Researcher: The target is a DUF3558 domain-containing protein from Micromonospora: MPAGANGGGSDGDGIDEGSGGNAAIPSCPFTPERASEIVGRAMHADGNCLFRDGNGVAILTVTLASELAGSATFAYSREQAGKRYEGVAAVDKGDQGYLAAGETEAEAVVISGAGAFTVQISSFASDAAANEALLRKLIAAIPG

The starting design is a 64-residue minibinder: NSGLTIAEMRELMEFLISMKSILIFIWRNADGSPGFRRSISKTLKILKRIYQRTSERLEEAERQ

This is the structural model for those sequences.
């Protein structure tokens, strides 16, 4: 935010343009029990909305942000995902969303009135098709 | 030629999981070229394959 530049303040910059929503940060949308049901492996909470099986073969992480913050960064996040994954698909969840799934890693971002949720998976026990199916189950369980 | 013991298979699997975590962190956070990211992604696929084969062998050995 350039101070004093052509009017200063935060008007007209990326956060205000193309973004809206509240600044409240949502709670973690999963319990260990729910994460285990969706993932199909015994998952344990490891703090900060992170879940892992006993050996770290499968790890699920949810990064939580406000709807406002998530909306401001969504286009950049999707662009970066396009550089990391072979494909990025739009999803019909929330106001804005995408998913991208690779053989060992996958991510989805969903923005709604409930907040911004970045869901990341890493696993040596899966593949790209299974990771996509898993992401779709996970985002369906997110509020909004 | 002699194959890995059960203990060696477990040690290898732990190493591969550690490498998974490190490589994914680098892959997600690096300001690298697309070639570098593809190289890491290919490496992760190889490590996954080794992990899965070793895991199958370990399960077989522990059942016998």
């Amino acid at each position: 935010m350039p101070a004093g530049a052509n009017g200063g303040g935060s008007d007209g910059d990326g956060i205000d343009e193309g973004s809206g929503g509240n600044a409240a940060i949502p709670s973690c949308p999963f319990t260990p029990e729910r994460a285990s049901e969706i993932v199909g492996r015994a998952m344990h909470a490891d703090g900060n909305c992170l879940f892992r099986d006993g050996n770290g073969v499968a790890i699920l992480t949810v990064t939580l942000a406000s709807e406002l913050a998530g909306s401001a960064t969504f286009a950049y996040s999707r662009e970066q995902a396009g550089k990391r994954y072979e494909g990025v698909a739009a999803v019909d969840k929330g106001d804005q969303g995408y998913l991208a799934a690779g053989e060992t890693e996958a991510e989805a971002v969903v923005i709604s009135g409930a907040g911004a949720f970045t869901v990341q998976i890493s696993s040596f026990a899966s593949d790209a098709a299974a990771n996509e199916a898993l992401l779709r189950k996970l985002i369906a369980a997110i509020p909004g | 030629n002699s194959g890995l013991t059960i203990a060696e298979m477990r040690e290898l699997m732990e190493f591969l999981i550690s490498m998974k975590s490190i490589l994914i962190f680098i892959w997600r956070n690096a300001d690298g070229s697309p070639g570098f990211r593809r190289s890491i992604s290919k490496t992760l696929k190889i490590l996954k394959r080794i992990y899965q084969r070793t895991s199958e062998r370990l399960e077989e050995a522990e059942r016998q």

Where do they meet?

Modeller: The binder's two helices lie across target strands bearing Glu105, Gln120 and Ser122. Around these, target loops supply Gly56, Val57, Tyr85, Glu103, Thr104 and Phe124, and a helix presents Lys83 and Arg84. All structures and binding effects here come from computation, not measurement.

Researcher: What does W27F do, in the binder's first helix?

Modeller: It is predicted to improve binding and becomes the baseline. Like tryptophan, Phe27 rests against target Arg84, Tyr85 and Glu105, while binder Arg37 now reaches target Arg84 and binder Leu44 meets target Thr104. The smaller ring may let the second helix settle closer.

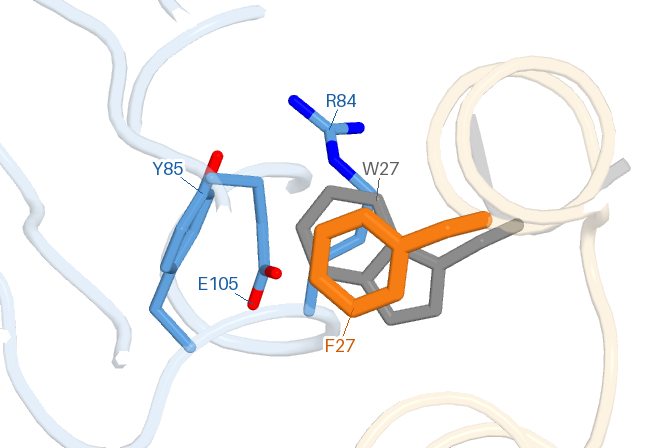
W27F beside target Arg84, Tyr85 and Glu105, with the old side chain gray, the new one orange and target residues blue. Here and below, any dashes link polar atoms that lie close in one sampled model; only those that persist from model to model count as bonds in the text.

Researcher: And S41D with L44H, in the second helix?

Modeller: The pair is predicted to be neutral, so the baseline stays. Asp41 hydrogen-bonds to target Thr104, and His44 to target Glu103. However, binder Lys20 and Arg28 lose bonds to the target backbone, which may cancel the benefit.

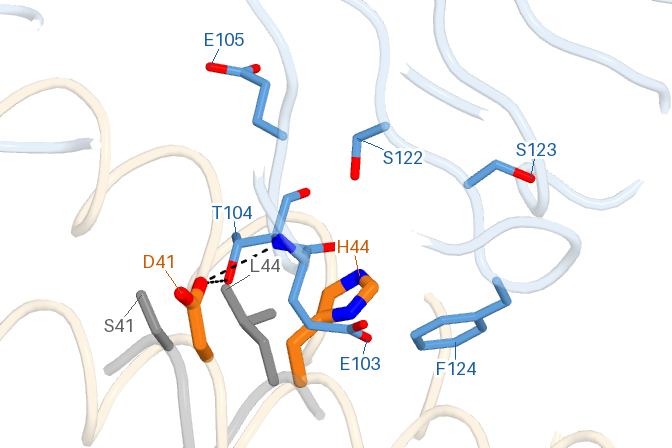
S41D and L44H near target Glu103, Thr104 and Phe124.

Researcher: What about R28H with K48F?

Modeller: Predicted affinity is far lower. In the baseline, Arg28 bonds to the backbone of target Ile121, and Lys48 forms a salt bridge with target Glu103. The variant cannot be placed reliably, and neither edit can be blamed alone.

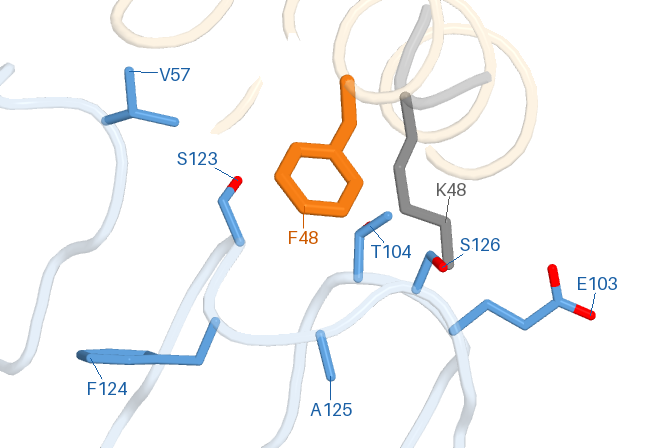
K48F with target Glu103, Phe124 and Ser126.

Researcher: How does I17S fare?

Modeller: It brings a large predicted loss. Ile17, in the first helix, covers target Gly56, Val57 and Phe124, whereas serine bonds to the backbone of target Asn55 instead. That polar contact is probably a poor exchange for burying a hydrophobic patch.

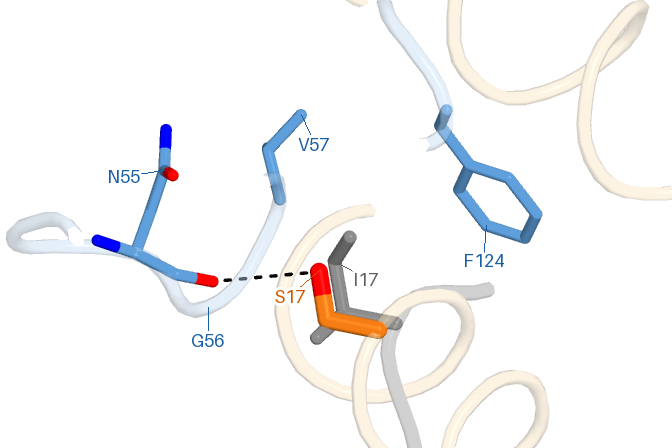
I17S among target Asn55, Gly56, Val57 and Phe124.

Researcher: This round combines K48W and Y51V.

Modeller: They are predicted to destabilize the complex severely. Trp48 lacks the salt bridge to target Glu103, and Val51 retains tyrosine's contact with target Val57 but not Phe124. Binder Ile17 also leaves its patch, suggesting a disturbance across both helices.

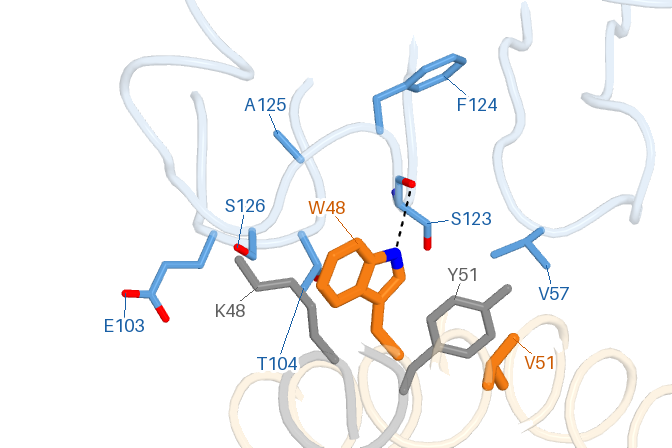
K48W and Y51V near target Val57, Glu103 and Phe124.

Researcher: What happens with K20M?

Modeller: It is predicted to impair binding greatly. From the first helix, Lys20 hydrogen-bonds to target Ser122 and the backbone of Gly56. Methionine has similar reach but no amino group to donate those bonds. That is a plausible cause, though the variant has no dependable bound structure.

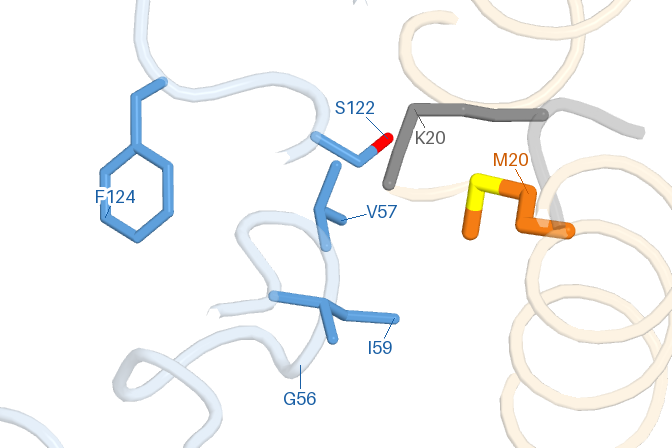
K20M with target Gly56, Ser122 and Phe124.

Researcher: And R28P together with K48V?

Modeller: A large predicted loss, with the binder's placement uncertain. Proline could distort the first helix, and valine cannot pair with target Glu103 as lysine does, but their effects cannot be separated.

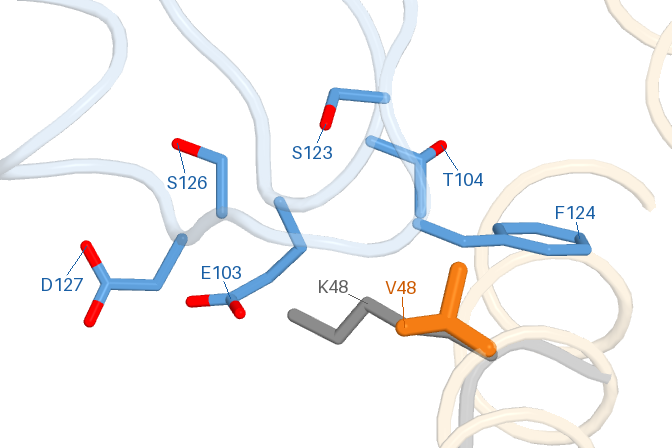
K48V, overlaid on the baseline's pose, near target Glu103 and Ser126.

Researcher: What does L44Y do?

Modeller: Predicted affinity is lower. Leucine touches target Thr104, while tyrosine also bonds to its backbone and reaches Glu103 and Phe124. Yet binder Lys20, Phe27 and Arg28 each give up a contact, so accommodating this large ring may displace the first helix.

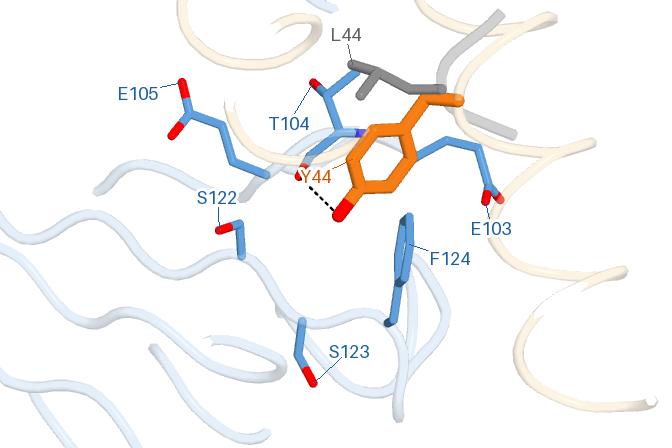
L44Y beside target Glu103, Thr104 and Phe124.

Researcher: How about L16R with R28Q?

Modeller: These first-helix edits are predicted to be strongly deleterious. Leu16 only grazes target Phe124, while Arg28 lies against target Gln120, and no trustworthy pose shows what replaces those contacts. Arg28 may matter, but each of its replacements comes with another edit.

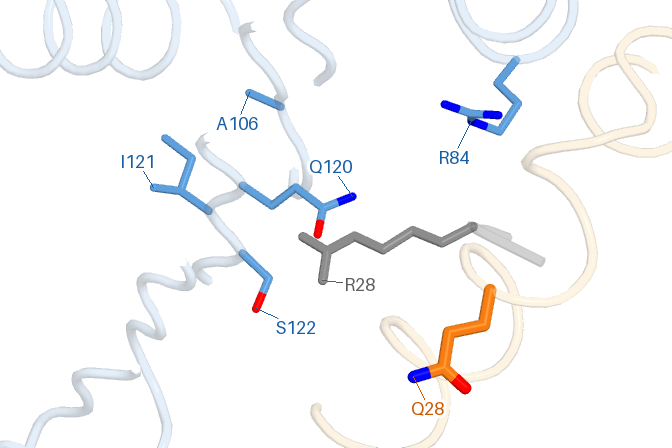
R28Q, overlaid on the baseline's pose, near target Gln120 and Ile121.

Researcher: And L16V alone?

Modeller: Predicted affinity is essentially unchanged, and the edit is not kept. Valine makes steadier contact with target Phe124, but binder Arg28 loses its bond to target Ile121, possibly an even trade.

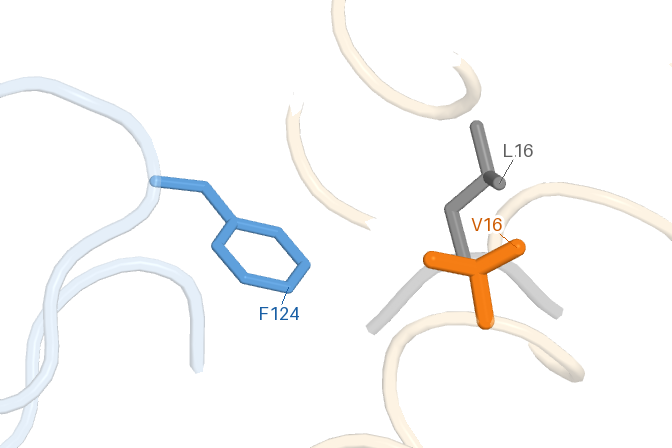
L16V next to target Phe124.

Researcher: What comes of R37Y, in the second helix?

Modeller: A large predicted gain, and it joins W27F in the baseline. Both side chains lie against target Lys83 and Arg84, but tyrosine adds a hydrogen bond to Arg84. The backbones of binder Phe27 and Ala30 also bond to that arginine, and binder Pro34 meets target Lys83. Removing a positive charge beside two others probably helps this region close up.

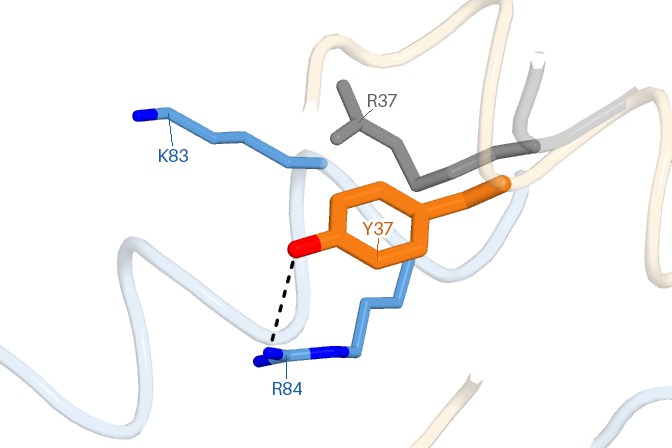
R37Y with target Lys83 and Arg84.

Researcher: This round pairs I24T with R57E.

Modeller: The pair is predicted to stabilize the complex, and both enter the baseline. Ile24 simply touches target Ser122, whereas threonine keeps that contact and hydrogen-bonds to target Ser122 and Glu105. A hydroxyl seems suited to this polar surface. Binder position 57 has no lasting target contact either way, although its contribution cannot be excluded.

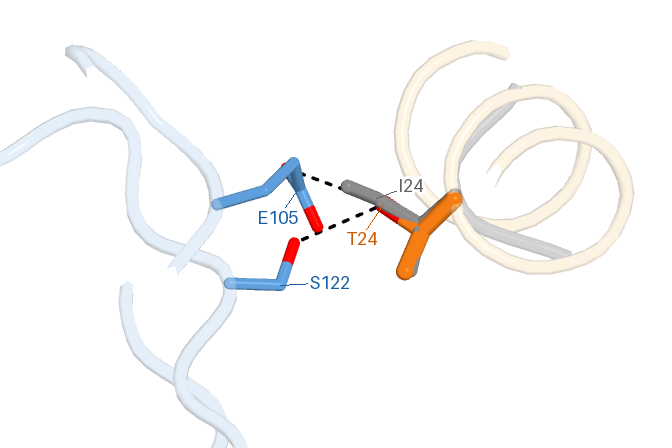
I24T beside target Glu105 and Ser122.

Researcher: What about F27E with Y37D?

Modeller: Predicted affinity is much lower. Glu27 abandons the ring's contacts with target Arg84 and Tyr85 and puts negative charge near target Glu105. Asp37 scarcely reaches target Arg84. Lost aromatic packing and charge repulsion probably both contribute.

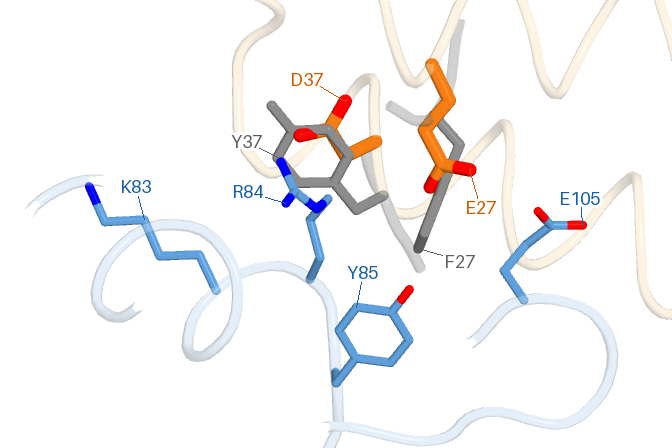
F27E and Y37D among target Lys83, Arg84, Tyr85 and Glu105.

Researcher: And Y37W with L47W?

Modeller: Together they are predicted to impair binding. Trp37 still lies against target Lys83 and Arg84 but lacks tyrosine's hydrogen bond. Trp47 touches target Phe124, as leucine does. The missing bond or the added bulk could be responsible.

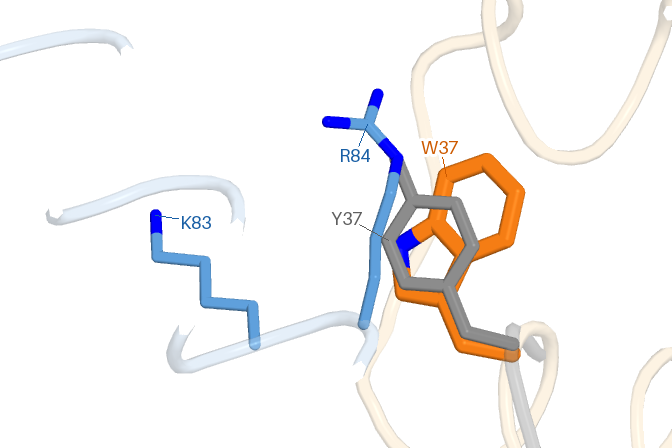
Y37W near target Lys83 and Arg84.

Researcher: How does Y37K compare with the baseline?

Modeller: It is predicted to be deleterious. Lysine touches target Arg84 without bonding to it and loses target Lys83, while the backbones of binder Phe27 and Arg28 release Arg84. As with the original arginine, a positive side chain seems ill suited to this basic patch.

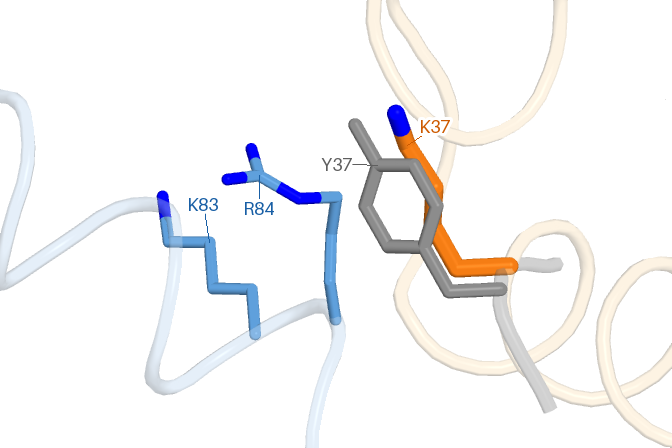
Y37K beside target Lys83 and Arg84.

Researcher: What does K48D do?

Modeller: It is predicted to destabilize the complex greatly. Lys48 pairs with target Glu103, lies along Thr104 and Phe124, and bonds to the backbone of Ser126. Aspartate manages only a bond to target Ser123. Binder Lys45 takes up a salt bridge with Glu103, but that apparently cannot replace length and charge at position 48.

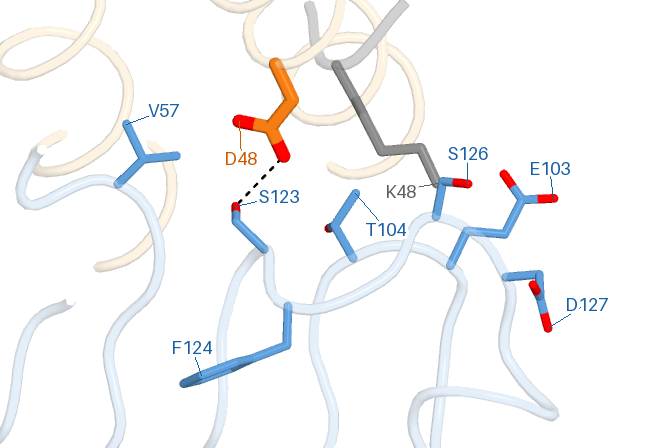
K48D with target Glu103, Ser123, Phe124 and Ser126.

Researcher: And I17L with K45E?

Modeller: They are predicted to be neutral and are not carried forward. Leu17 still covers target Val57 and Phe124, and Glu45 touches target Glu103 as lysine does. Unless the edits offset each other, charge seems less important at binder position 45 than at 48.

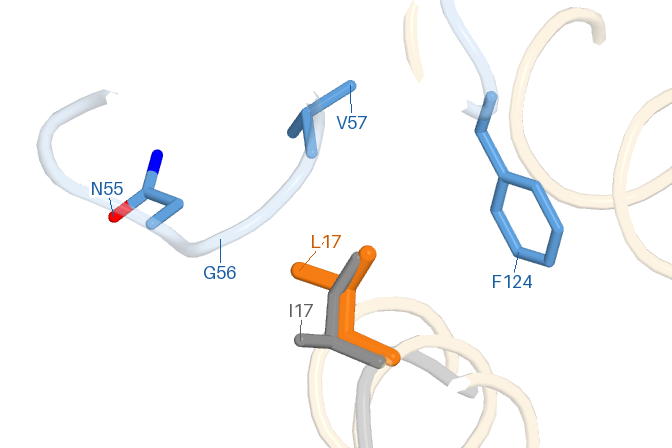
I17L among target Asn55, Gly56, Val57 and Phe124.

Researcher: What about A30V, in the loop between the binder's helices?

Modeller: There is no clear predicted gain or loss, so alanine stays. Its backbone bonds to target Arg84, whereas valine only brushes that residue. The contacts do not explain why losing the bond costs so little.

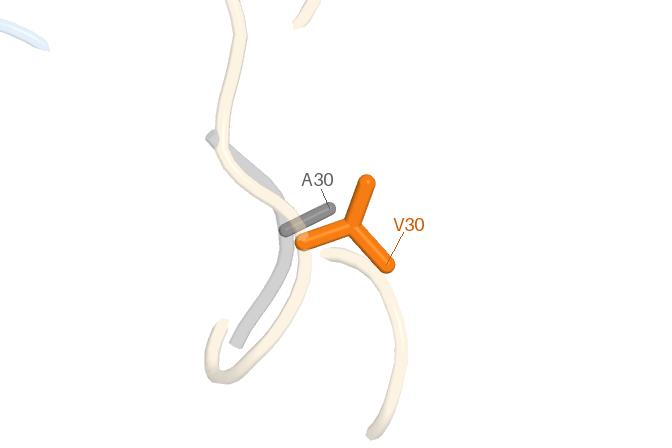
A30V, with no target residue near enough to be drawn.

Researcher: How do I17W and F27K fare together?

Modeller: Predicted affinity is far lower. Trp17 touches target Asn55 and Val57 but loses Gly56 and Phe124. Lys27 gains a salt bridge to target Glu105 but loses Tyr85, and binder Thr24 loses its hydrogen bonds. The new charge pair apparently cannot repay those losses.

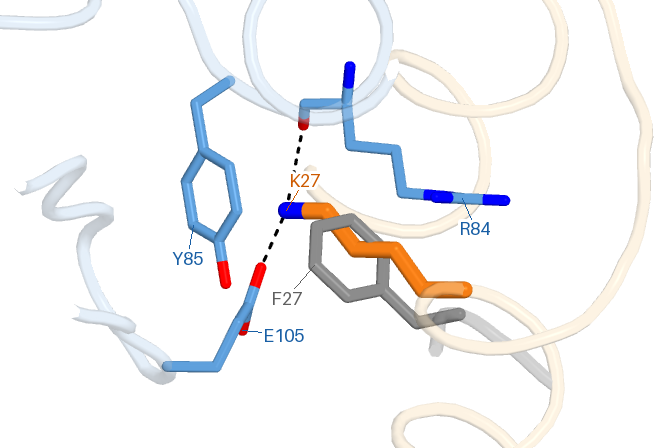
F27K near target Arg84, Tyr85 and Glu105.

Researcher: Which design ranks highest overall?

Modeller: The one carrying W27F, R37Y, I24T and R57E, with a confidently modelled interface and far higher predicted affinity than the start: NSGLTIAEMRELMEFLISMKSILTFIFRNADGSPGFYRSISKTLKILKRIYQRTSEELEEAERQ

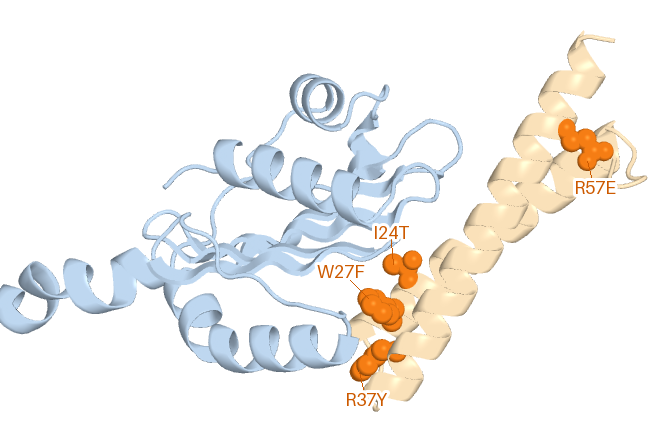
The whole final complex, with the target pale blue, the binder pale orange and side chains that differ from the start as orange spheres.

Researcher: So what does this target want from a binder?

Modeller: The predictions favor hydrophobic cover over target Val57 and Phe124, supplied by isoleucine or leucine at binder position 17 alongside Tyr51. They favor lysine at 20, bonding to target Gly56 and Ser122, and at 48, pairing with target Glu103. Around target Arg84 they prefer uncharged aromatics, phenylalanine at 27 and a hydrogen-bonding tyrosine at 37. A small hydroxyl-bearing residue at 24 appears to suit target Glu105 and Ser122, and binder Arg28 seems worth keeping, though both conclusions rest on paired edits.

They argue against a small polar residue at 17, charge at 27 or 37, tyrosine at 44, and replacing Lys20 or Lys48. An added hydrogen bond or salt bridge tends to bring no predicted gain when existing contacts are lost along the way.